Researcher: The starting design is a 66-residue minibinder against a STAS/SEC14 domain-containing protein from Bacteroidota.

Target: MILPEHKIKEIVDWLGTGMLVFYHKETGDVLYHPDPDNPYFEPELWQDQIDEIEKDRDKYLKFESMDSRQSFKVMEHFADSLSDLKFKGMLYDRLSRKKPFQNFKMLVESSDYRQDWFDFRDNASIEWMKEQLEGYE

Starting binder: EELSDFEEEFYKAADFILKRSKGKSREILKQLLFFAFLNFSGFDEDDFDDVDDEIEKKIEEILEKQ

This is the structural model for those sequences.
């Protein structure tokens, strides 16, 4: 199944806001709701969307953001890509600590490598979206 | 400082949400903005108690501009 690039980007953007995303392969409609297992989920607000998806479940494709293991590997690959050995070492040090994602983000987002990280992350998110599409073939 | 960096990403996400969510109830918009804020802030469950009021203020400011 092939989606237009602007649809892929739209879905990736919704995933980036912390939503589960459901794409109707016949109408092209995009629905979303938070993970029902999240403690801040308010079922009353989202039940109509959940019910709509379940009525037509066979036609909705479900997309998820990367899990923690995938996200950690993307951060490692970004660090690996850097020729600045001192900064690379600082990133690996942050990844070896408690709360590695928060520590990695705090360091890289306040550095000269901020935009390089955002570009790398965004590309990885698009590639993950494309992998999920291939799994529905 | 630290808030200014993540605020940029959050406000970009908020703009995306608001442009795509015309017709949604105020309560759904608040949840969308809340989860986006958490996603970009890097706060986890343990950090939440002091942040809830600040999150709520920022979300209300965004919605007032509508």
């Amino acid at each position: 199944m092939i989606l237009p690039e602007h649809k892929i980007k739209e879905i990736v953007d919704w995933l980036g806001t912390g939503m589960l995303v459901f794409y109707h392969k016949e109408t092209g409609d995009v629905l979303y709701h938070p993970d029902p297992d999240n403690p801040y989920f308010e079922p009353e607000l989202w039940q109509d969307q959940i019910d709509e998806i379940e009525k037509d479940r066979d036609k909705y494709l479900k997309f998820e953001s990367m899990d923690s293991r995938q996200s950690f590997k993307v951060m490692e690959h970004f660090a690996d890509s850097l020729s600045d050995l001192k900064f690379k070492g600082m990133l690996y040090d942050r990844l070896s600590r408690k709360k590695p994602f928060q520590n990695f983000k705090m360091l890289v987002e306040s550095s000269d490598y901020r935009q390089d990280w955002f570009d790398f992350r965004d590309n990885a998110s698009i590639e993950w979206m494309k992998e999920q599409l291939e799994g529905y073939e | 400082e630290e808030l200014s960096d993540f605020e940029e990403e959050f406000y970009k996400a908020a703009d995306f949400i608001l442009k795509r969510s015309k017709g949604k109830s105020r309560e759904i918009l608040k949840q969308l903005l809340f989860f986006a804020f958490l996603n970009f802030s890097g706060f986890d469950e343990d950090d939440f108690d002091d942040v809830d009021d600040e999150i709520e203020k920022k979300i209300e400011e965004i919605l007032e501009k509508q």

How does it sit?

Modeller: All structures and outcomes here are computed predictions, not measurements. The binder's first helix lays Phe16, Ile17 and Arg20 around target Trp14 and Thr17. Its second sets Gln31, Leu32 and Phe35 among target Met19, Tyr40 and Trp46. Its third reaches target Tyr40 and Lys99.

Researcher: That is our incumbent, the best design so far. Binder Arg20, Ala36 and Phe48 touch target Trp14, Thr17 and Tyr40, respectively. How does the R20M/A36L/F48Y mutant compare?

Modeller: Predicted affinity is comparable, so the incumbent stays. Each replacement keeps its partner, and methionine also reaches target Glu10, suggesting some latitude at these positions.

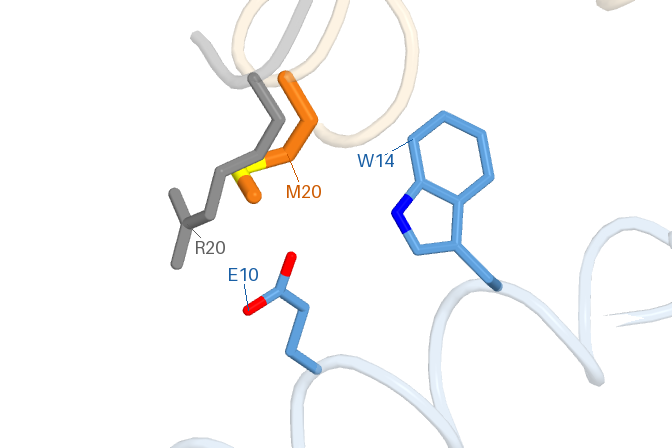
R20M beside target Glu10 and Trp14, with the old side chain gray, the new one orange and target residues blue. Each close-up shows one of several predicted models, with close polar atoms joined by dashes; the text goes by what most predictions agree on, which may be fewer bonds.

Researcher: What would you expect from D5R/E8L/F35R/F40N? Binder Glu8 pairs with target Arg114, and binder Phe35 lies against target Met19, Pro34, Asn38 and Tyr40.

Modeller: Expect much weaker binding. The salt bridge goes, and binder Arg35 loses target Pro34 and Tyr40. A flexible, charged chain probably fits this patch less well than a ring, though the other edits may contribute.

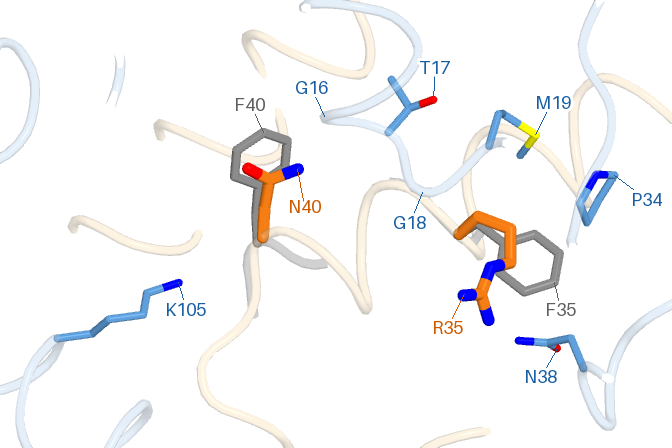
F35R/F40N with target Gly16, Met19, Pro34, Asn38 and Lys105.

Researcher: What is the net effect of E9I/L32S/F35Q? Besides that same ring, it replaces binder Glu9, paired with target Arg121, and binder Leu32, nestled among target Met19, Tyr32 and Trp46.

Modeller: A predicted net loss. Binder Gln35 hydrogen-bonds to target Asn38, but the salt bridge disappears and serine hardly reaches the hydrophobic cluster, probably leaving it underfilled.

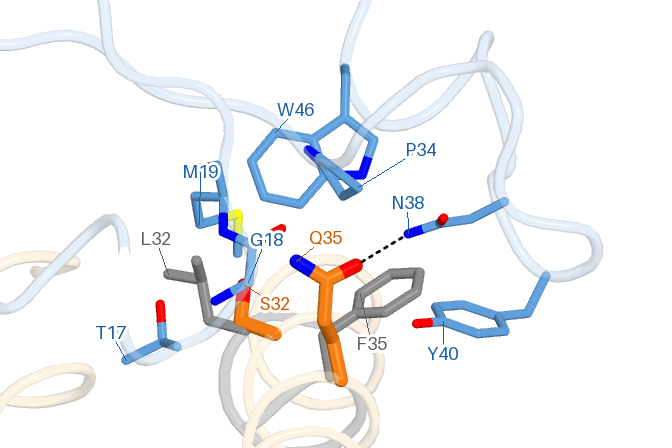
L32S/F35Q among target Met19, Asn38, Tyr40 and Trp46.

Researcher: Does S21A/F48L gain or lose affinity? Binder Ser21 grazes target Trp14 and Tyr32, while binder Phe48 rests on target Tyr40.

Modeller: It gains predicted affinity and becomes the incumbent. Both positions keep similar contacts, and binder Asp47 adds a hydrogen bond to target Gln102. Alanine may stabilize the first helix, but neither edit is isolated.

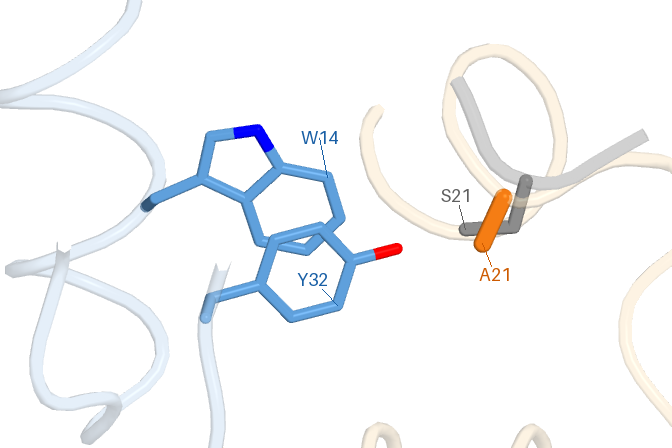
S21A beside target Trp14 and Tyr32.

Researcher: Does the binder attach better after F16D/K24L/A36T? Its Phe16 covers target Asp13, Trp14 and Thr17, its loop residue Lys24 is peripheral, and its Ala36 meets target Thr17.

Modeller: No, it is predicted to attach far less well. Threonine preserves alanine's contacts, but binder Asp16 finds no lasting partner. Losing the ring and placing an acid near target Asp13 probably both hurt.

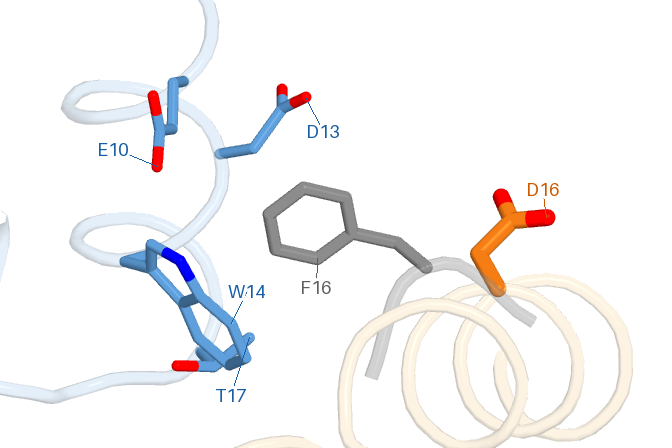
F16D beside target Asp13, Trp14 and Thr17.

Researcher: Does F34T/N39K sacrifice or improve strength? Binder Phe34 touches target Tyr40, and binder Asn39 hydrogen-bonds to the backbone of target Gly16.

Modeller: Predicted strength is sacrificed. Both replacements still touch those partners, but that hydrogen bond goes, as do binder Asp47's links to target Lys99 and Gln102. Threonine may cover the tyrosine less effectively than a ring.

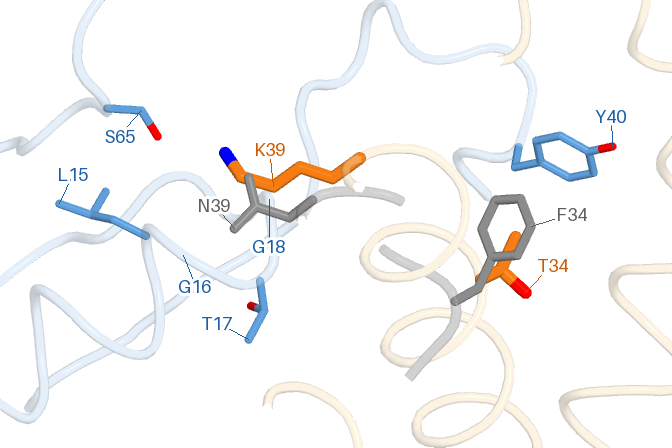
F34T/N39K with target Gly16, Tyr40 and Ser65.

Researcher: How does F6L/L32R/N39H/L48K compare? Binder Phe6 is peripheral, and the other three positions meet the target's hydrophobic cluster, Gly16 and Tyr40, respectively.

Modeller: Predicted affinity is far lower, with no reliable placement from which to read contacts. Burying arginine in the cluster is one plausible cause.

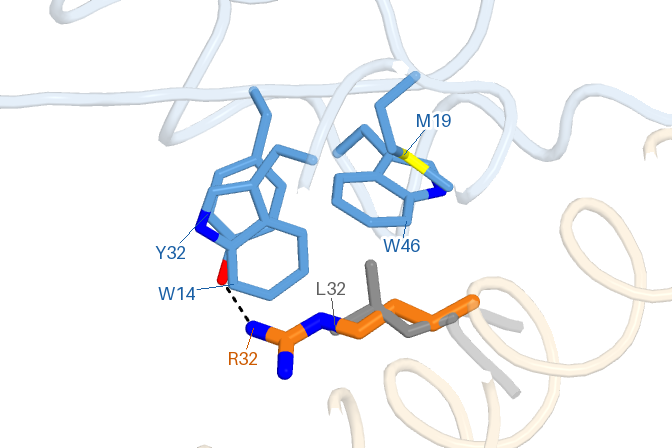
L32R with target Trp14, Met19, Tyr32 and Trp46.

Researcher: What should I expect from L32Y/F34Y/G42D? Binder Leu32 occupies that cluster, Phe34 meets target Tyr40, and the binder's loop Gly42 skims target Gln102 and Lys105.

Modeller: Expect much weaker binding. The tyrosines retain most contacts and aspartate pairs with target Lys105, yet binder Phe35 loses target Met19. Crowding or lost loop flexibility could be responsible.

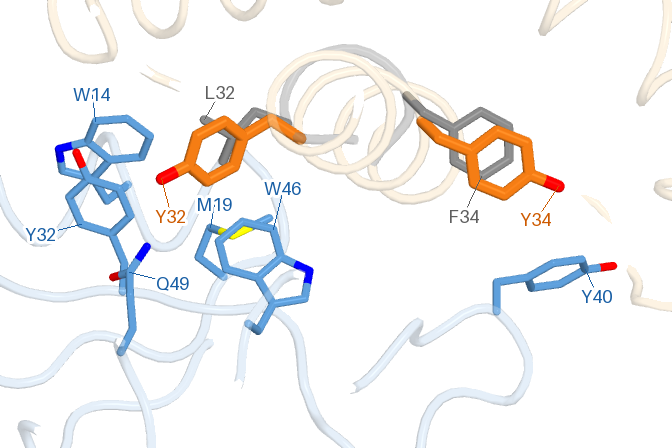
L32Y/F34Y among target Met19, Tyr32, Tyr40 and Trp46.

Researcher: And the net effect of D5P/N39K/F40V? Binder Asp5 has a backbone hydrogen bond with target Arg114, while binder Asn39 and Phe40 both contact target Gly16.

Modeller: A predicted net gain, making this the incumbent. Binder Lys39 stretches along target Gly16 to Gly18 and hydrogen-bonds to target Ser65, while binder Val40's backbone bonds to target Lys105. Lysine's reach may help, but N39K also appears in a losing mutant, so its companions seem to matter.

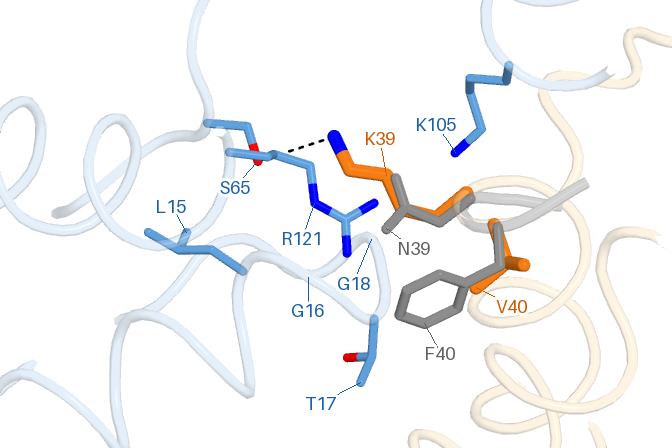
N39K/F40V with target Gly16, Thr17, Gly18, Ser65 and Lys105.

Researcher: Does L32Y/F43P/L48V gain or lose? Alongside the cluster's leucine, it changes binder Phe43 and Leu48, which touch target Gln102 and Tyr40, respectively.

Modeller: It loses predicted affinity. Tyrosine stays in the cluster and proline meets target Ser68 and Phe101, but valine disengages and binder Asp47 loses its polar links. The altered loop may displace the third helix.

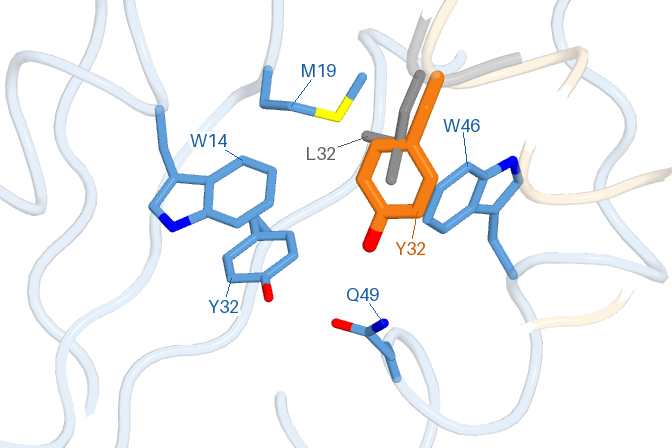
L32Y among target Trp14, Met19, Tyr32 and Trp46.

Researcher: Does I17V/Q31V attach better? Binder Ile17 touches target Thr17, and binder Gln31 hydrogen-bonds to the target's Trp46 and Tyr40 backbone.

Modeller: No, modelled attachment is far poorer, and the binder's position is uncertain. Valine's side chain cannot make those hydrogen bonds, a likely cost, though shortening binder Ile17 may also count.

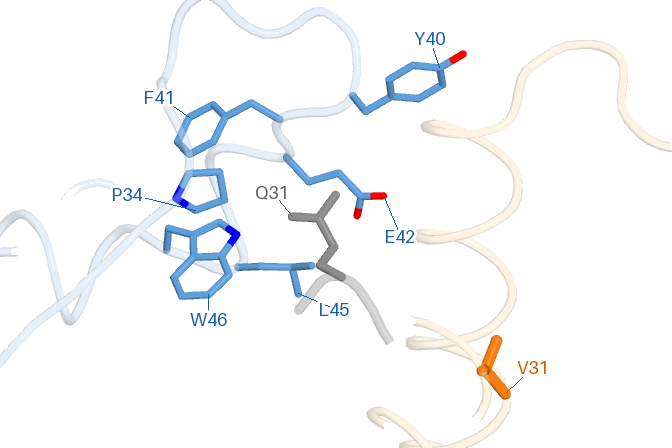
Q31V, overlaid on the earlier design's pose, near target Tyr40, Glu42, Leu45 and Trp46.

Researcher: What does R20P/Q31H do to strength? It changes that same glutamine and binder Arg20, which touches target Trp14 and pairs with target Glu10.

Modeller: Predicted strength drops. Histidine keeps both hydrogen bonds, whereas proline loses the salt bridge and may distort the first helix, making it the likelier cause.

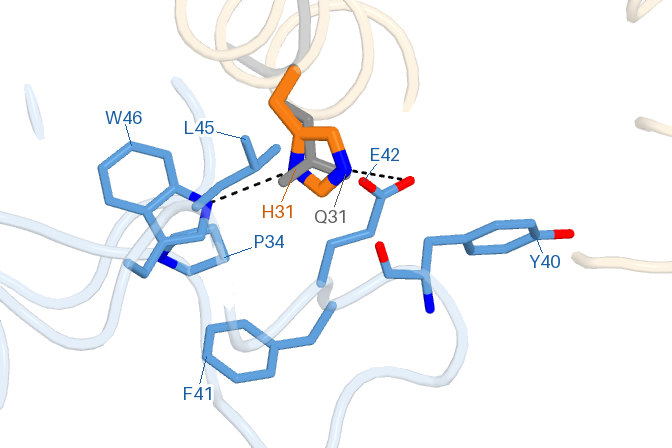
Q31H among target Tyr40, Phe41, Glu42, Leu45 and Trp46.

Researcher: How does E9K/L38M/L48D compare? Binder Glu9 sits between target Arg121 and Glu109. Binder Leu48 contacts target Tyr40, which binder Leu38 only brushes.

Modeller: Predicted affinity is roughly unchanged, and the incumbent stays. Lysine pairs with target Glu109 but approaches target Lys105 and Arg121. Aspartate takes over binder Asp47's salt bridge to target Lys99. These trades may cancel.

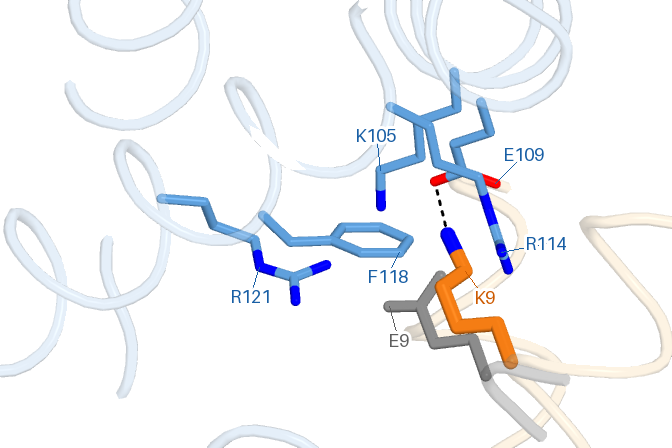
E9K among target Lys105, Glu109, Phe118 and Arg121.

Researcher: What would you expect from F16L/I17K/L48V? Binder Phe16 spans target Asp13, Trp14 and Thr17, binder Ile17 shares that threonine, and binder Leu48 meets target Tyr40.

Modeller: Expect much weaker binding. Lysine hydrogen-bonds to target Thr17 and valine keeps target Tyr40, but binder Leu16 merely grazes target Asp13. This again suggests that the broad aromatic face matters.

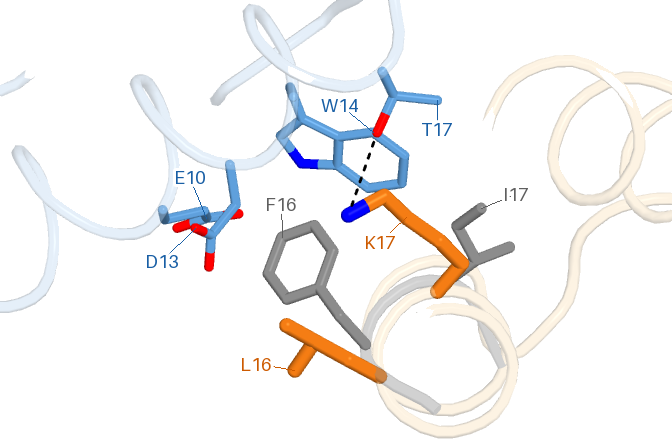
F16L/I17K beside target Asp13, Trp14 and Thr17.

Researcher: What is the net effect of R20K/E27V/K39L/D44E? In order, the old residues contact target Glu10, Leu45, Ser65 and Lys99.

Modeller: A large predicted loss, without a dependable bound structure. Leucine cannot reproduce lysine's hydrogen bond to target Ser65, but the cause remains unresolved.

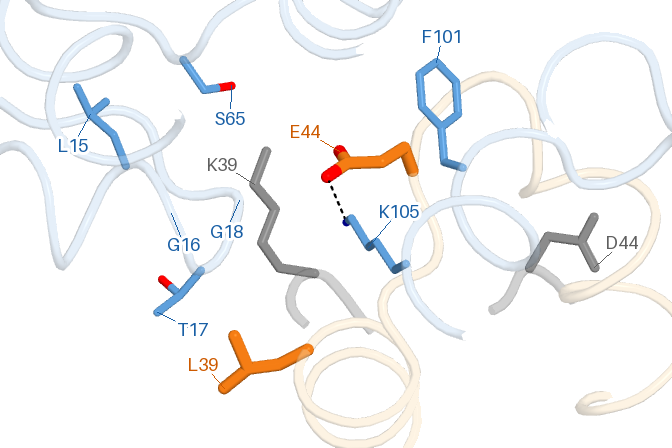
K39L/D44E with target Gly16, Ser65, Phe101 and Lys105.

Researcher: Does R20K/Q31N/F35H/E60D gain or lose? Binder Arg20 pairs with target Glu10, binder Gln31 and Phe35 engage the target's Tyr40 region, and binder Glu60 has no regular partner.

Modeller: It gains predicted affinity and becomes the incumbent. Asparagine hydrogen-bonds to target Glu42 and Trp46, histidine keeps phenylalanine's partners, and binder Leu38 settles against target Tyr40. Lysine lacks the old salt bridge, and aspartate stays uninvolved. A better polar fit along the second helix is plausible, though no edit earns sole credit.

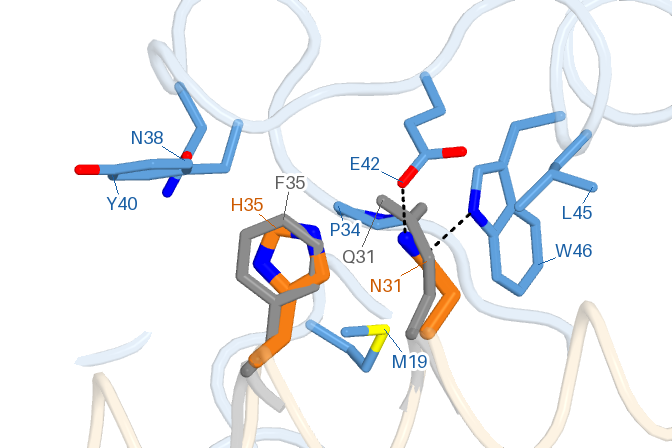
Q31N/F35H among target Met19, Asn38, Tyr40, Glu42 and Trp46.

Researcher: Does F6L/F16V/L38F attach better? Binder Phe6 now touches target Lys105 and Met106, while binder Phe16 and Leu38 cover target Trp14 and Tyr40, respectively.

Modeller: No, it is predicted to attach far less well. Binder Phe38 adds target Pro39, but leucine loses target Met106 and valine loses target Trp14. Uncovering that tryptophan probably hurts, as with the other replacements of binder Phe16.

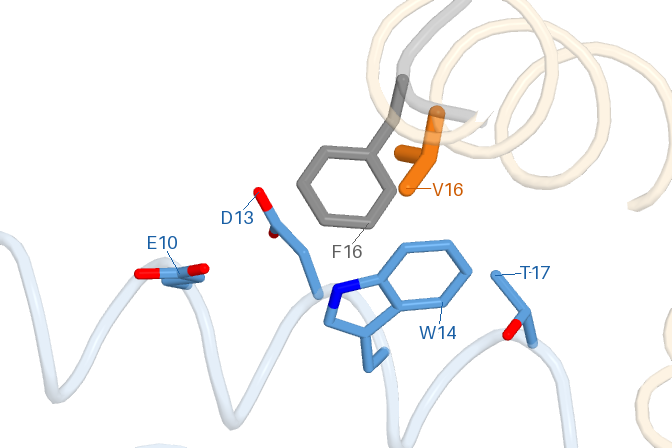
F16V beside target Asp13, Trp14 and Thr17.

Researcher: Does F6K/E27R/K39F/E45Q sacrifice or improve strength? In order, the old residues touch target Met106, skim target Leu45, bond to target Ser65 and meet target Tyr40.

Modeller: Computed strength is sacrificed. Arginine pairs with target Glu44, but binder Lys6 and Gln45 largely disengage, and binder Phe39 touches target Ser65 without a hydrogen bond. Those losses probably outweigh the new pair.

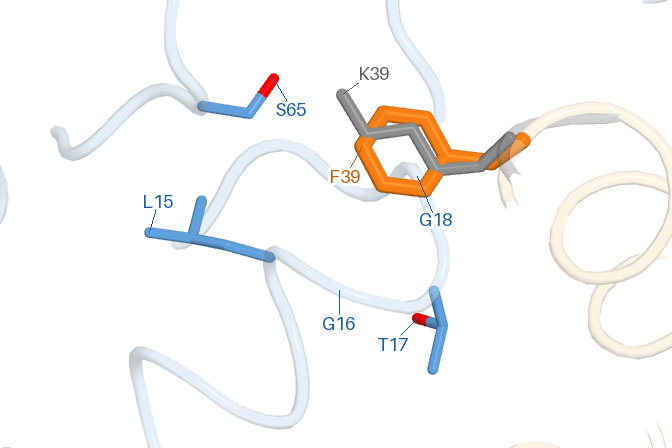
K39F beside target Gly16, Thr17, Gly18 and Ser65.

Researcher: How does P5A/A13R/E27V/D44W compare? Binder Pro5, Ala13 and Glu27 make only glancing contacts, while binder Asp44 pairs with target Lys99.

Modeller: Predicted affinity is far lower, and no trustworthy arrangement emerges. Arginine might crowd target Thr17, and tryptophan cannot keep the salt bridge, but either explanation is tentative.

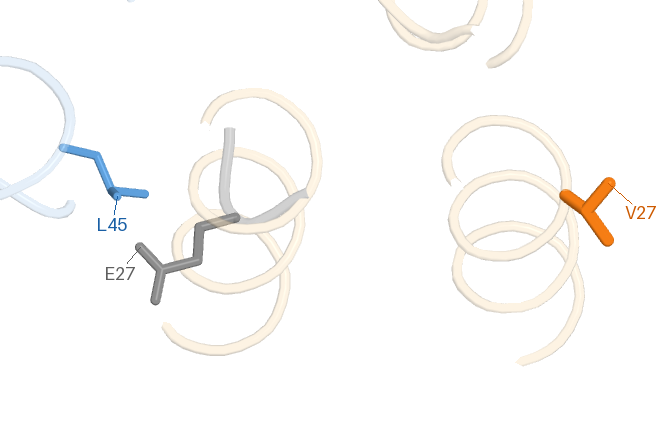
E27V, overlaid on the earlier design's pose, beside target Leu45.

Researcher: Which design is best overall?

Modeller: The one carrying S21A/F48L, D5P/N39K/F40V and R20K/Q31N/F35H/E60D. It is predicted to bind far better than the start, with a confidently modelled interface.

Final binder: EELSPFEEEFYKAADFILKKAKGKSREILKNLLFHAFLKVSGFDEDDLDDVDDEIEKKIDEILEKQ

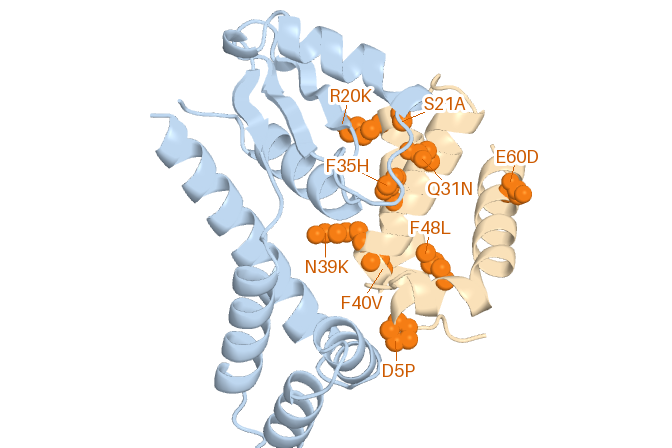
The final complex, with the target pale blue, the binder pale orange and side chains differing from the start as orange spheres.

Researcher: What does this target want from a binder?

Modeller: The predictions favor an aromatic binder Phe16 over target Trp14, and a medium-sized hydrophobic Leu32 against target Met19, Tyr32 and Trp46. Binder position 31 suits a hydrogen-bonding partner for target Trp46, and position 35 a ring, such as histidine or phenylalanine. Binder Phe34, Leu38 and Leu48 surround target Tyr40.

Around that core, they favor binder Lys39 reaching target Ser65, given suitable neighbors, binder Phe6 against target Met106, and acids at binder positions 8, 9, 44 and 47 facing target Arg114, Arg121 and Lys99.

They argue against shrinking binder Phe16, putting serine, arginine or tyrosine at 32, removing hydrogen bonding at 31 or 39, and placing proline at 20. Since every mutant combines edits, each of these preferences remains an inference.